The target is a PadR family transcriptional regulator.

Target sequence: MPLPPSSAMTELRRGVVEYCVLALLEVEDRYGFDLVRTMSAMGGLVTSQGTVYPLLNRLKESRLVSTSWRPGTGDRARKYYQLTAEGSLALARFRSEWRTFREMVELVLFPAGELR

Starting antibody Fv (heavy chain H: and light chain L:, each numbered sequentially): VH: EVQLQESGPSLVKPSQTLSLTCSVTGDSITSNDWSWIRKFPGNKLEYMGYIDNKGSALYHPSLKSRISITRDTSKNQHYLQLSSVTTEDTATYYCANYYLEYWGEGTLVTVSA VL: DIVLTQSPATLSVTPGDSVSLSCRASQSIYNDLHWYQQKSHESPRLLIKYASRLESGIPSRFSGSGSGTDFTLSINSVETEDFGMYFCQQDMGWPLTFGGGTKLEIK

The predicted pose of the binder on its target:
Amino acid sequence: MPLPPSSAMTELRRGVVEYCVLALLEVEDRYGFDLVRTMSAMGGLVTSQGTVYPLLNRLKESRLVSTSWRPGTGDRARKYYQLTAEGSLALARFRSEWRTFREMVELVLFPAGELR
Amino acid sequence: EVQLQESGPSLVKPSQTLSLTCSVTGDSITSNDWSWIRKFPGNKLEYMGYIDNKGSALYHPSLKSRISITRDTSKNQHYLQLSSVTTEDTATYYCANYYLEYWGEGTLVTVSA
Amino acid sequence: DIVLTQSPATLSVTPGDSVSLSCRASQSIYNDLHWYQQKSHESPRLLIKYASRLESGIPSRFSGSGSGTDFTLSINSVETEDFGMYFCQQDMGWPLTFGGGTKLEIK
Repeated sequence: MPLPPSSAMTELRRGVVEYCVLALLEVEDRYGFDLVRTMSAMGGLVTSQGTVYPLLNRLKESRLVSTSWRPGTGDRARKYYQLTAEGSLALARFRSEWRTFREMVELVLFPAGELR
Repeated sequence: EVQLQESGPSLVKPSQTLSLTCSVTGDSITSNDWSWIRKFPGNKLEYMGYIDNKGSALYHPSLKSRISITRDTSKNQHYLQLSSVTTEDTATYYCANYYLEYWGEGTLVTVSA
Repeated sequence: DIVLTQSPATLSVTPGDSVSLSCRASQSIYNDLHWYQQKSHESPRLLIKYASRLESGIPSRFSGSGSGTDFTLSINSVETEDFGMYFCQQDMGWPLTFGGGTKLEIK
């Protein structure tokens, strides 16, 4: 039986997943089901749709995303999520901080010549 | 400072079409999505629908057969049309931005024979 | 449609009292609940977005709480300018809907 993900990896995912959502929304506005599906398909970045909707609500409350209703196929409206100006700034800051952090950690974890 | 002002007739006869204009100053109407809301006698609020920044509209299902929201970007205005009105359409009509953060002053429209 | 039920319909208080206004949703709306004030002859005024985010220019005596189905608007030490109608509004489901309102009036 494979072991569950480590506590450290779980905490790392928890800290970065919000910014992955912002990055997806930087590419295009997305409706909620599409976000859940896309995040779930990204190789264990999220574990369930029950994780994605609370995250989306935190992002809305923090003004990093906004929502709008748009016509869907047939008669059903769809709730789209959009990146805000504040969200775009937060994402840019996170990218810079992540790059620095990742490089520093990899330097320690993988001595020169071992990275693949 | 975005400002919104509703205008149009205050009295409409039953079976006619109610037509209102929202004039927007301080922002381009193509930079936002814009809503119409009405308040009935008795303090009941109803969200009627909105028009997005590309000119597509979405309507309350109960109004879908009688409502039209359109815009004229050269005049920086958006419009509400509600056809086949009855006395039950008597209300104060408001325009607002999509997020309902800033509202016009409202205009009372009475539907009466 | 998501129904928002506000209670009480009328709340009579003396200036200086602290009060709570209730809004209950017919299904979970997470934190997609917003509060508005409307005084006589005025347009609605946004007070709180997303259940608890106080809007710029709104006095700190106003606060919001709740998630899911039960929401509360609290006013700490009501002032004479606070009397009027209060509405909740949801953006979780289409169409957008408002509560029936609570009238806050002087005792």

All structures and binding outcomes described here are computed predictions, not measurements.

## Mutant 1: H:Leu58Ser and L:Glu55Val

With H:Leu58Ser and L:Glu55Val, predicted affinity falls far below that of the starting design, our reference. In the reference, H:Leu58 of CDR-H2 lies against target residues Trp69, Arg70, Pro71 and Ala77, while L:Glu55 of CDR-L2 only grazes the target's Arg63. (Residues without a prefix always belong to the target.) Small, polar serine probably cannot cover the leucine's patch, but the mutant has no reliable binding model, and either mutation could be responsible.

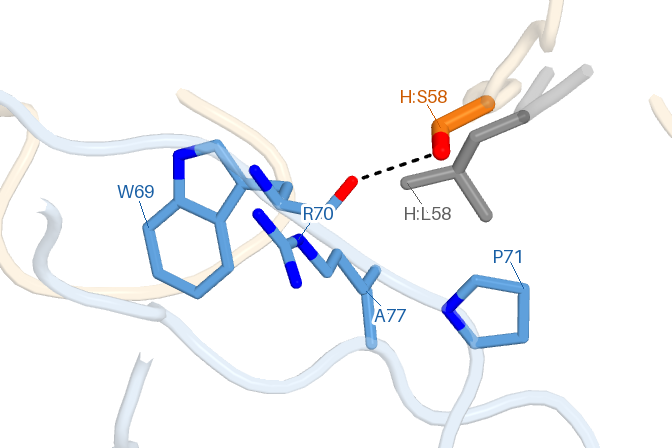
H:Leu58Ser beside Trp69, Arg70, Pro71 and Ala77, with the old side chain gray, the new one orange and target residues blue. Throughout, dashed lines are the polar contacts of just the one model drawn; only those that persist from model to model count as bonds in the text.

## Mutant 2: L:Trp94Met

L:Trp94Met is predicted to diminish binding. The CDR-L3 tryptophan rests against Trp69 and Ala77, and the methionine variant cannot be placed on the target with confidence. Both side chains are hydrophobic, so the loss suggests that this site prefers a broad, rigid ring to a narrow, flexible chain.

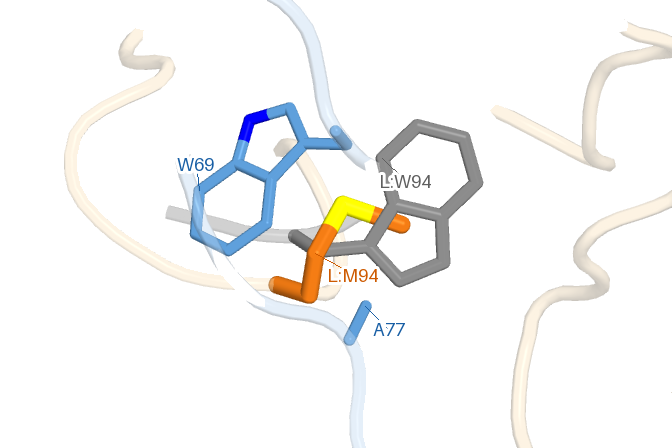
L:Trp94Met with the target's Trp69 and Ala77.

## Mutant 3: L:Asp32Tyr and L:Gly93Ser

The mutant carrying L:Asp32Tyr and L:Gly93Ser scores far below the reference. L:Asp32 in CDR-L1 forms salt bridges with Lys60 and Lys79, which a bulky, neutral tyrosine cannot reproduce. L:Gly93 in CDR-L3 only brushes Trp69, though replacing a glycine can strain a loop. Lost charge pairing is a plausible cause, but the mutations are not separated and the new binding geometry is uncertain.

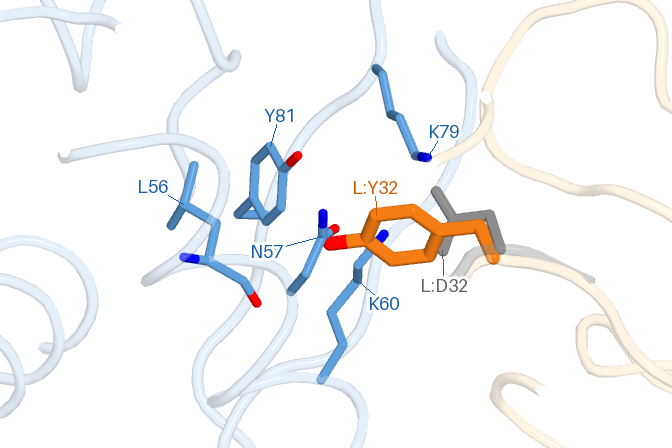
L:Asp32Tyr, laid onto the reference pose, near Asn57, Lys60 and Lys79.

## Mutant 4: L:Arg53Tyr

L:Arg53Tyr is expected to reduce affinity. This CDR-L2 arginine lies against Arg63, bringing like charges together, so a neutral replacement might seem helpful. The reference contacts do not readily explain the decline, and the mutant offers no dependable structure to inspect.

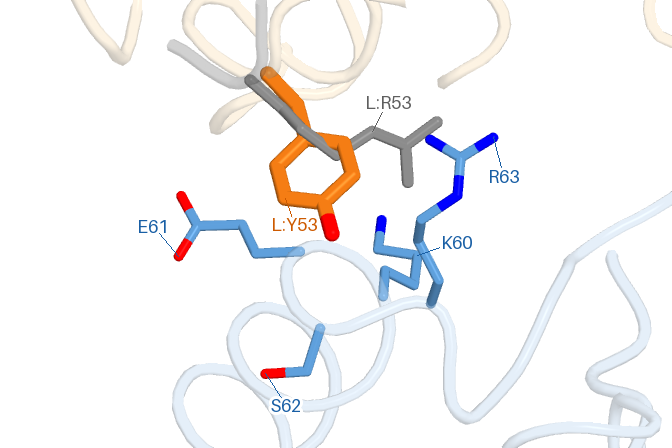
L:Arg53Tyr near Lys60, Glu61, Ser62 and Arg63.

## Mutant 5: H:Tyr98Leu

Predicted affinity falls with H:Tyr98Leu. The CDR-H3 tyrosine sits against Ser68 and hydrogen-bonds to the backbone of Trp69. Leucine has neither the flat ring nor the hydroxyl group. With the mutant's placement unresolved, this comparison cannot tell which feature matters more.

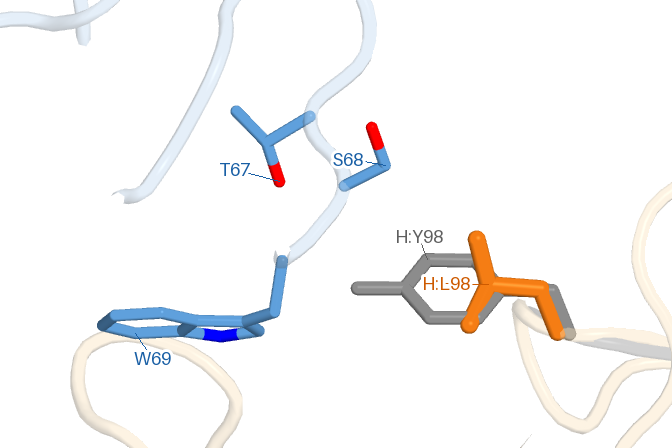
H:Tyr98Leu, superimposed on the reference pose, with Thr67, Ser68 and Trp69.

## Mutant 6: H:Leu58Lys and L:Arg53Glu

Together, H:Leu58Lys and L:Arg53Glu are predicted to diminish binding sharply. Glutamate could in principle attract Arg63, but it also reverses the charge of a contacting residue. Lysine brings a positive charge to the largely nonpolar patch at Trp69 and Pro71, close to Arg70. Either change may be costly, and no trustworthy complex emerges to distinguish them.

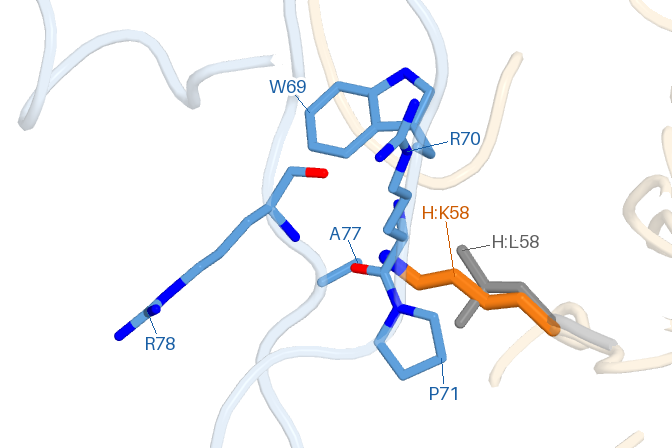
H:Leu58Lys, laid onto the reference pose, beside Trp69, Arg70, Pro71, Ala77 and Arg78.

## Mutant 7: H:Tyr99Ile and L:Asp32Gln

Combining H:Tyr99Ile with L:Asp32Gln gives a mutant that scores below the reference. H:Tyr99 in CDR-H3 contacts and hydrogen-bonds to Ser66, and the isoleucine side chain cannot form such a bond. Glutamine keeps L:32 polar but lacks the charge that pairs with Lys60 and Lys79. Both losses may contribute, although the mutant's own contacts are uncertain.

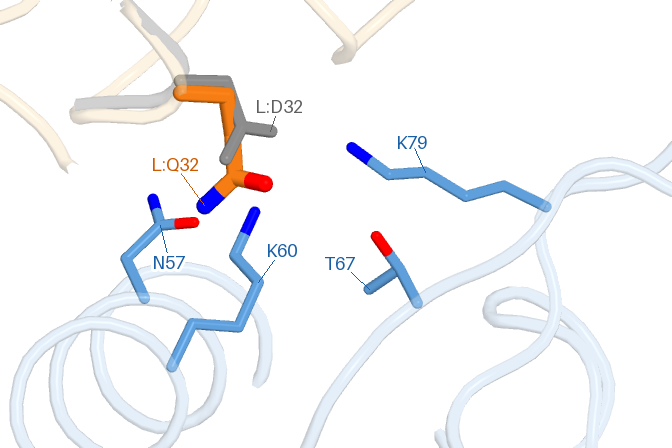
L:Asp32Gln, overlaid on the reference pose, with Asn57, Lys60, Thr67 and Lys79.

## Mutant 8: H:Tyr98Phe and L:Tyr30Lys

H:Tyr98Phe with L:Tyr30Lys is expected to reduce affinity greatly. Phenylalanine retains the ring that lies against Ser68 and removes only the hydroxyl. L:Tyr30 in CDR-L1 makes light contact with Tyr53 and Asn57, and lysine replaces its ring with a flexible, positive chain facing a helix that already carries Lys60. That is the more drastic substitution, but neither is isolated, and the complex is not reliably modelled.

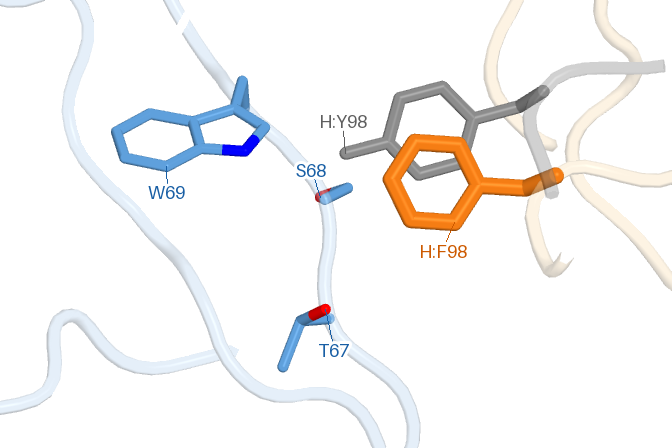
H:Tyr98Phe with Thr67, Ser68 and Trp69.

## Mutant 9: H:Leu58Arg and L:Arg53Gln

Predicted affinity falls steeply with H:Leu58Arg and L:Arg53Gln. Glutamine removes the like-charge pairing with Arg63, while arginine puts a long, positive side chain where leucine meets Trp69, Arg70 and Pro71. No well-defined binding mode results. As in mutant 6, a poor fit at H:58 is plausible, but the cost could also come from L:53.

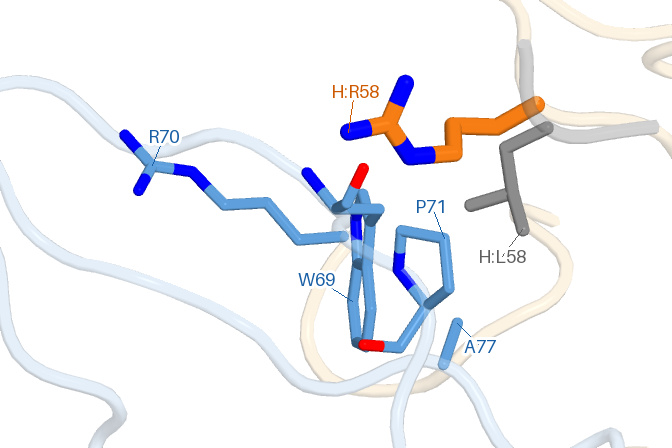
H:Leu58Arg beside Trp69, Arg70, Pro71 and Ala77.

## Mutant 10: L:Asn31Asp

L:Asn31Asp is predicted to boost binding strongly, and this mutant becomes the reference. The CDR-L1 asparagine simply rests against Asn57, whereas the aspartate hydrogen-bonds to it and also contacts Pro54. A carboxylate is about the same size as the amide and is a stronger hydrogen-bond acceptor, which probably suits Asn57.

Other contacts shift too. H:Tyr98 leaves Ser68 and gains hydrogen bonds to Thr67 and Trp69, and L:Tyr30 settles against Gly50. Meanwhile, H:Leu58 loses Ala77, and L:Asp32 loses its salt bridge to Lys60. The benefit may therefore reflect a reseating of the whole interface.

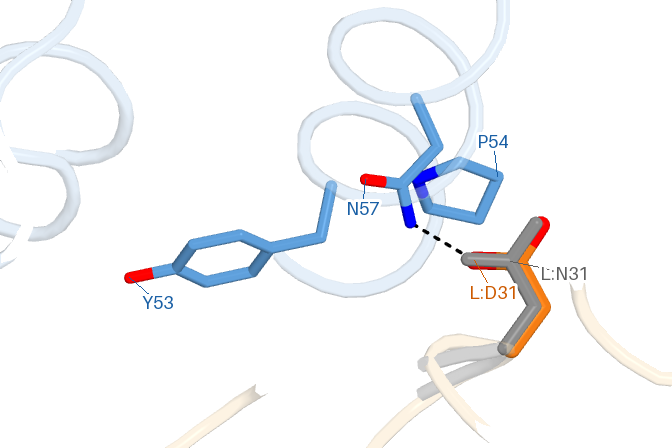
L:Asn31Asp with Tyr53, Pro54 and Asn57, the previous binder laid onto the new pose.

## Mutant 11: L:Tyr30Asn and L:Arg53Thr

The pair L:Tyr30Asn and L:Arg53Thr scores far below the new reference. L:Tyr30 covers Gly50 and Tyr53, but the smaller asparagine keeps only Tyr53. L:Arg53 now lies against the like-charged Arg58, and threonine gives up that contact and only skims Glu61. The salt bridge from L:Asp91 in CDR-L3 to Lys60 also disappears. Shortening both side chains appears to cost more than any relief of repulsion returns.

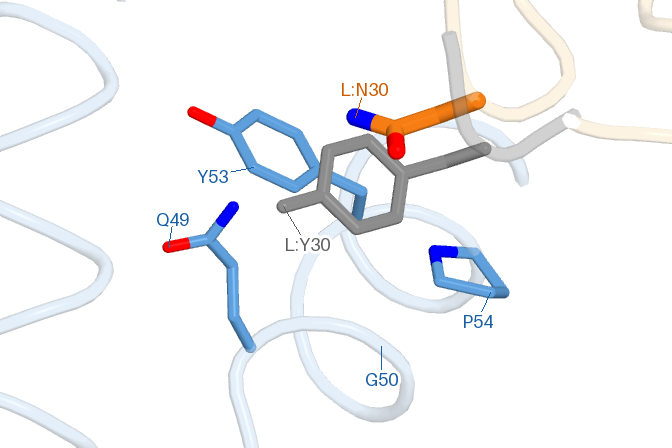
L:Tyr30Asn near Gln49, Gly50, Tyr53 and Pro54.

## Mutant 12: H:Asp33Met and L:Asp32Asn

H:Asp33Met together with L:Asp32Asn is expected to reduce affinity severely. H:Asp33 in CDR-H1 has no persistent target contact, whereas L:Asp32 hydrogen-bonds to Asn57 and forms a salt bridge with Lys79. Asparagine preserves the shape but not the charge. The lost salt bridge is thus the likelier cause, though the mutant's pose is too uncertain to confirm it.

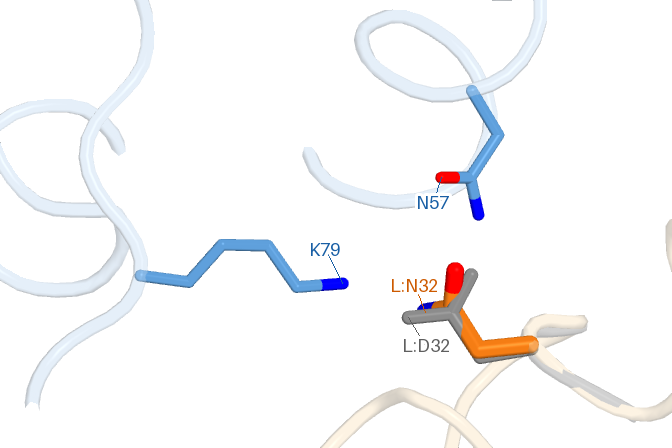
L:Asp32Asn, laid onto the reference pose, with Asn57 and Lys79.

## Mutant 13: H:Asp33Met and H:Tyr99Asp

With H:Asp33Met and H:Tyr99Asp, predicted affinity rises substantially, and both mutations pass into the reference. Methionine reaches Ser68 from a position that had no steady contact. At H:99, a tyrosine that lay against Lys60 becomes an aspartate that forms a salt bridge with it. L:Tyr50 and L:Asp91 release Lys60, and H:Tyr98 loses a hydrogen bond to Trp69.

The added packing and the new charge pair may both help, and neither can be credited alone. Methionine is evidently compatible with a favorable prediction, which strengthens the case against L:Asp32Asn in mutant 12.

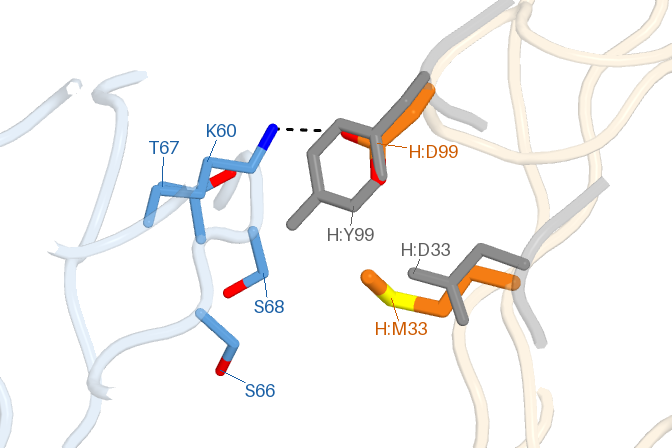
H:Tyr99Asp and H:Asp33Met with Lys60, Ser66, Thr67 and Ser68.

## Mutant 14: H:Tyr98Leu and L:Tyr50Asn

H:Tyr98Leu plus L:Tyr50Asn is predicted to diminish binding. H:Tyr98 hydrogen-bonds to Thr67 and fits against both Thr67 and Trp69, while leucine hardly reaches either. In CDR-L2, L:Tyr50 spans Asn57 and Glu61, but asparagine retains only Asn57. The framework residue L:Lys49 also loses its salt bridge with Glu61. Both smaller side chains seem to leave target surface uncovered, consistent with the cost of H:Tyr98Leu alone in mutant 5.

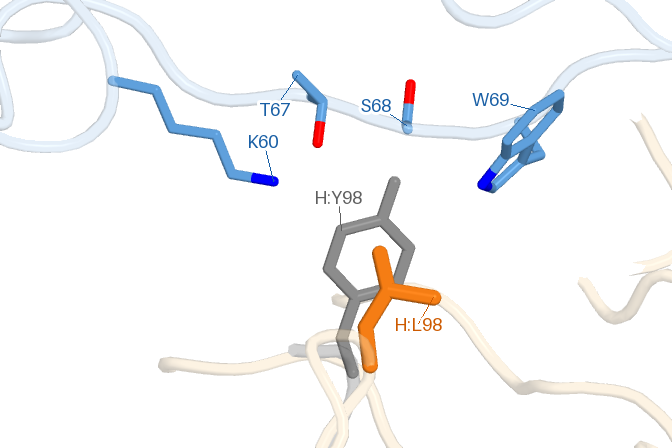
H:Tyr98Leu with Lys60, Thr67, Ser68 and Trp69.

## Mutant 15: H:Leu58Met and L:Asp31Leu

Predicted affinity falls markedly when H:Leu58Met is joined by L:Asp31Leu. Methionine keeps the contacts with Trp69 and Pro71 and adds Arg70. Leucine at L:31, however, loses the hydrogen bond to Asn57 and the contact with Pro54, and L:Asp91 loses its salt bridge to Lys79. These changes point toward L:31 as the main cause, in keeping with mutant 10, without showing that methionine is harmless.

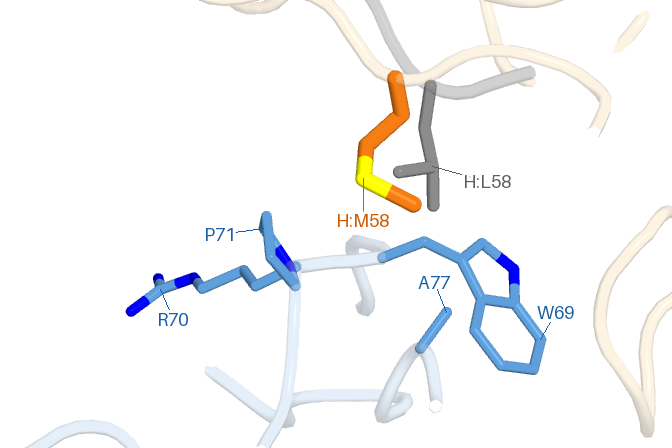
H:Leu58Met beside Trp69, Arg70, Pro71 and Ala77.

## Mutant 16: H:Leu58Trp

H:Leu58Trp scores far below the reference. Leucine fits against Trp69 and Pro71, but the tryptophan variant yields no convincing complex. Since tryptophan is also hydrophobic, size or shape is the probable difficulty: the rigid indole may not fit the space available.

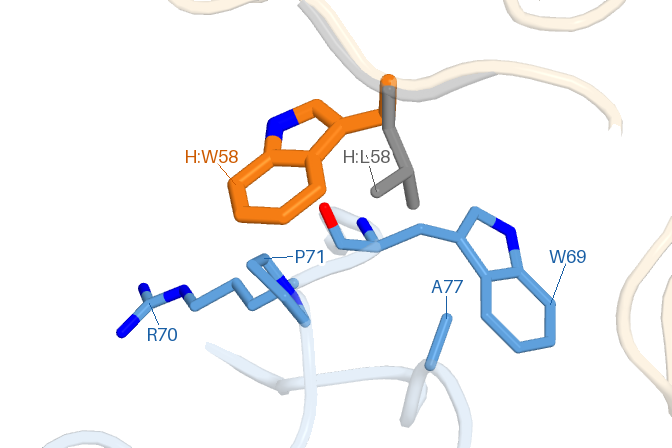
H:Leu58Trp, superimposed on the reference pose, with Trp69, Arg70, Pro71 and Ala77.

## Mutant 17: H:Tyr98Phe and L:Met92Phe

H:Tyr98Phe with L:Met92Phe leaves predicted affinity essentially unchanged, and the reference is retained. Phenylalanine at H:98 gives up the hydrogen bond to Thr67 but still lies against Thr67 and Trp69. At L:92 in CDR-L3, phenylalanine contacts Tyr53 just as methionine does. Unless the two effects cancel, the ring at H:98 matters more than its hydroxyl. This also casts suspicion on L:Tyr30Lys in mutant 8, although that comparison used an earlier reference.

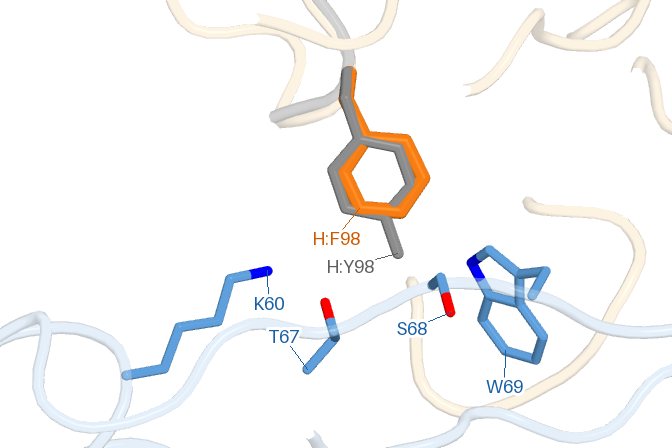
H:Tyr98Phe with Lys60, Thr67, Ser68 and Trp69.

## The resulting design

The best design overall is mutant 13, which carries L:Asn31Asp, H:Asp33Met and H:Tyr99Asp. It scores far above the starting design, and its interface is modelled with confidence.

Final sequence: VH: EVQLQESGPSLVKPSQTLSLTCSVTGDSITSNMWSWIRKFPGNKLEYMGYIDNKGSALYHPSLKSRISITRDTSKNQHYLQLSSVTTEDTATYYCANYDLEYWGEGTLVTVSA VL: DIVLTQSPATLSVTPGDSVSLSCRASQSIYDDLHWYQQKSHESPRLLIKYASRLESGIPSRFSGSGSGTDFTLSINSVETEDFGMYFCQQDMGWPLTFGGGTKLEIK

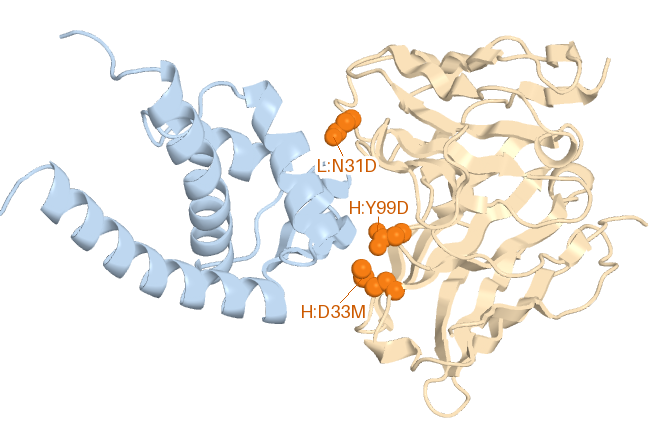
The whole final complex, with the target pale blue, the binder pale orange and side chains that differ from the start shown as orange spheres.

## What the predictions favor

Along the target's helix and at nearby Lys79, the predictions favor well-placed acidic side chains. L:Asp31 and L:Asp32 hydrogen-bond to Asn57, L:Asp32 and L:Asp91 pair with Lys79, and H:Asp99 pairs with Lys60. Glu61 takes the opposite charge, supplied by L:Lys49 and L:Arg53. Aromatic rings cover the rest of the helix, with L:Tyr30 on Gly50 and Tyr53, and L:Tyr50 on Asn57 and Glu61.

On the strands, the predictions favor a close-fitting aromatic and hydrophobic cluster around Trp69, formed by H:Tyr50, H:Leu58, H:Tyr98, L:Trp94 and L:Leu96, with H:Met33 beside it on Ser68. H:Tyr50 also hydrogen-bonds to the Trp69 backbone. Phenylalanine appears acceptable at H:98 and L:92, at least in combination.

Single mutations argue against replacing the rings at H:98 and L:94 with leucine and methionine, respectively, and against tryptophan at H:58 or tyrosine at L:53. Paired mutations suggest, less firmly, avoiding a neutral residue at L:32, a nonpolar one at L:31, polar or positive residues at H:58, and loss of the rings at L:30 and L:50. Finally, L:Arg53 is worth keeping despite its early like-charged neighbors, since every mutant that replaces it is predicted to bind less well.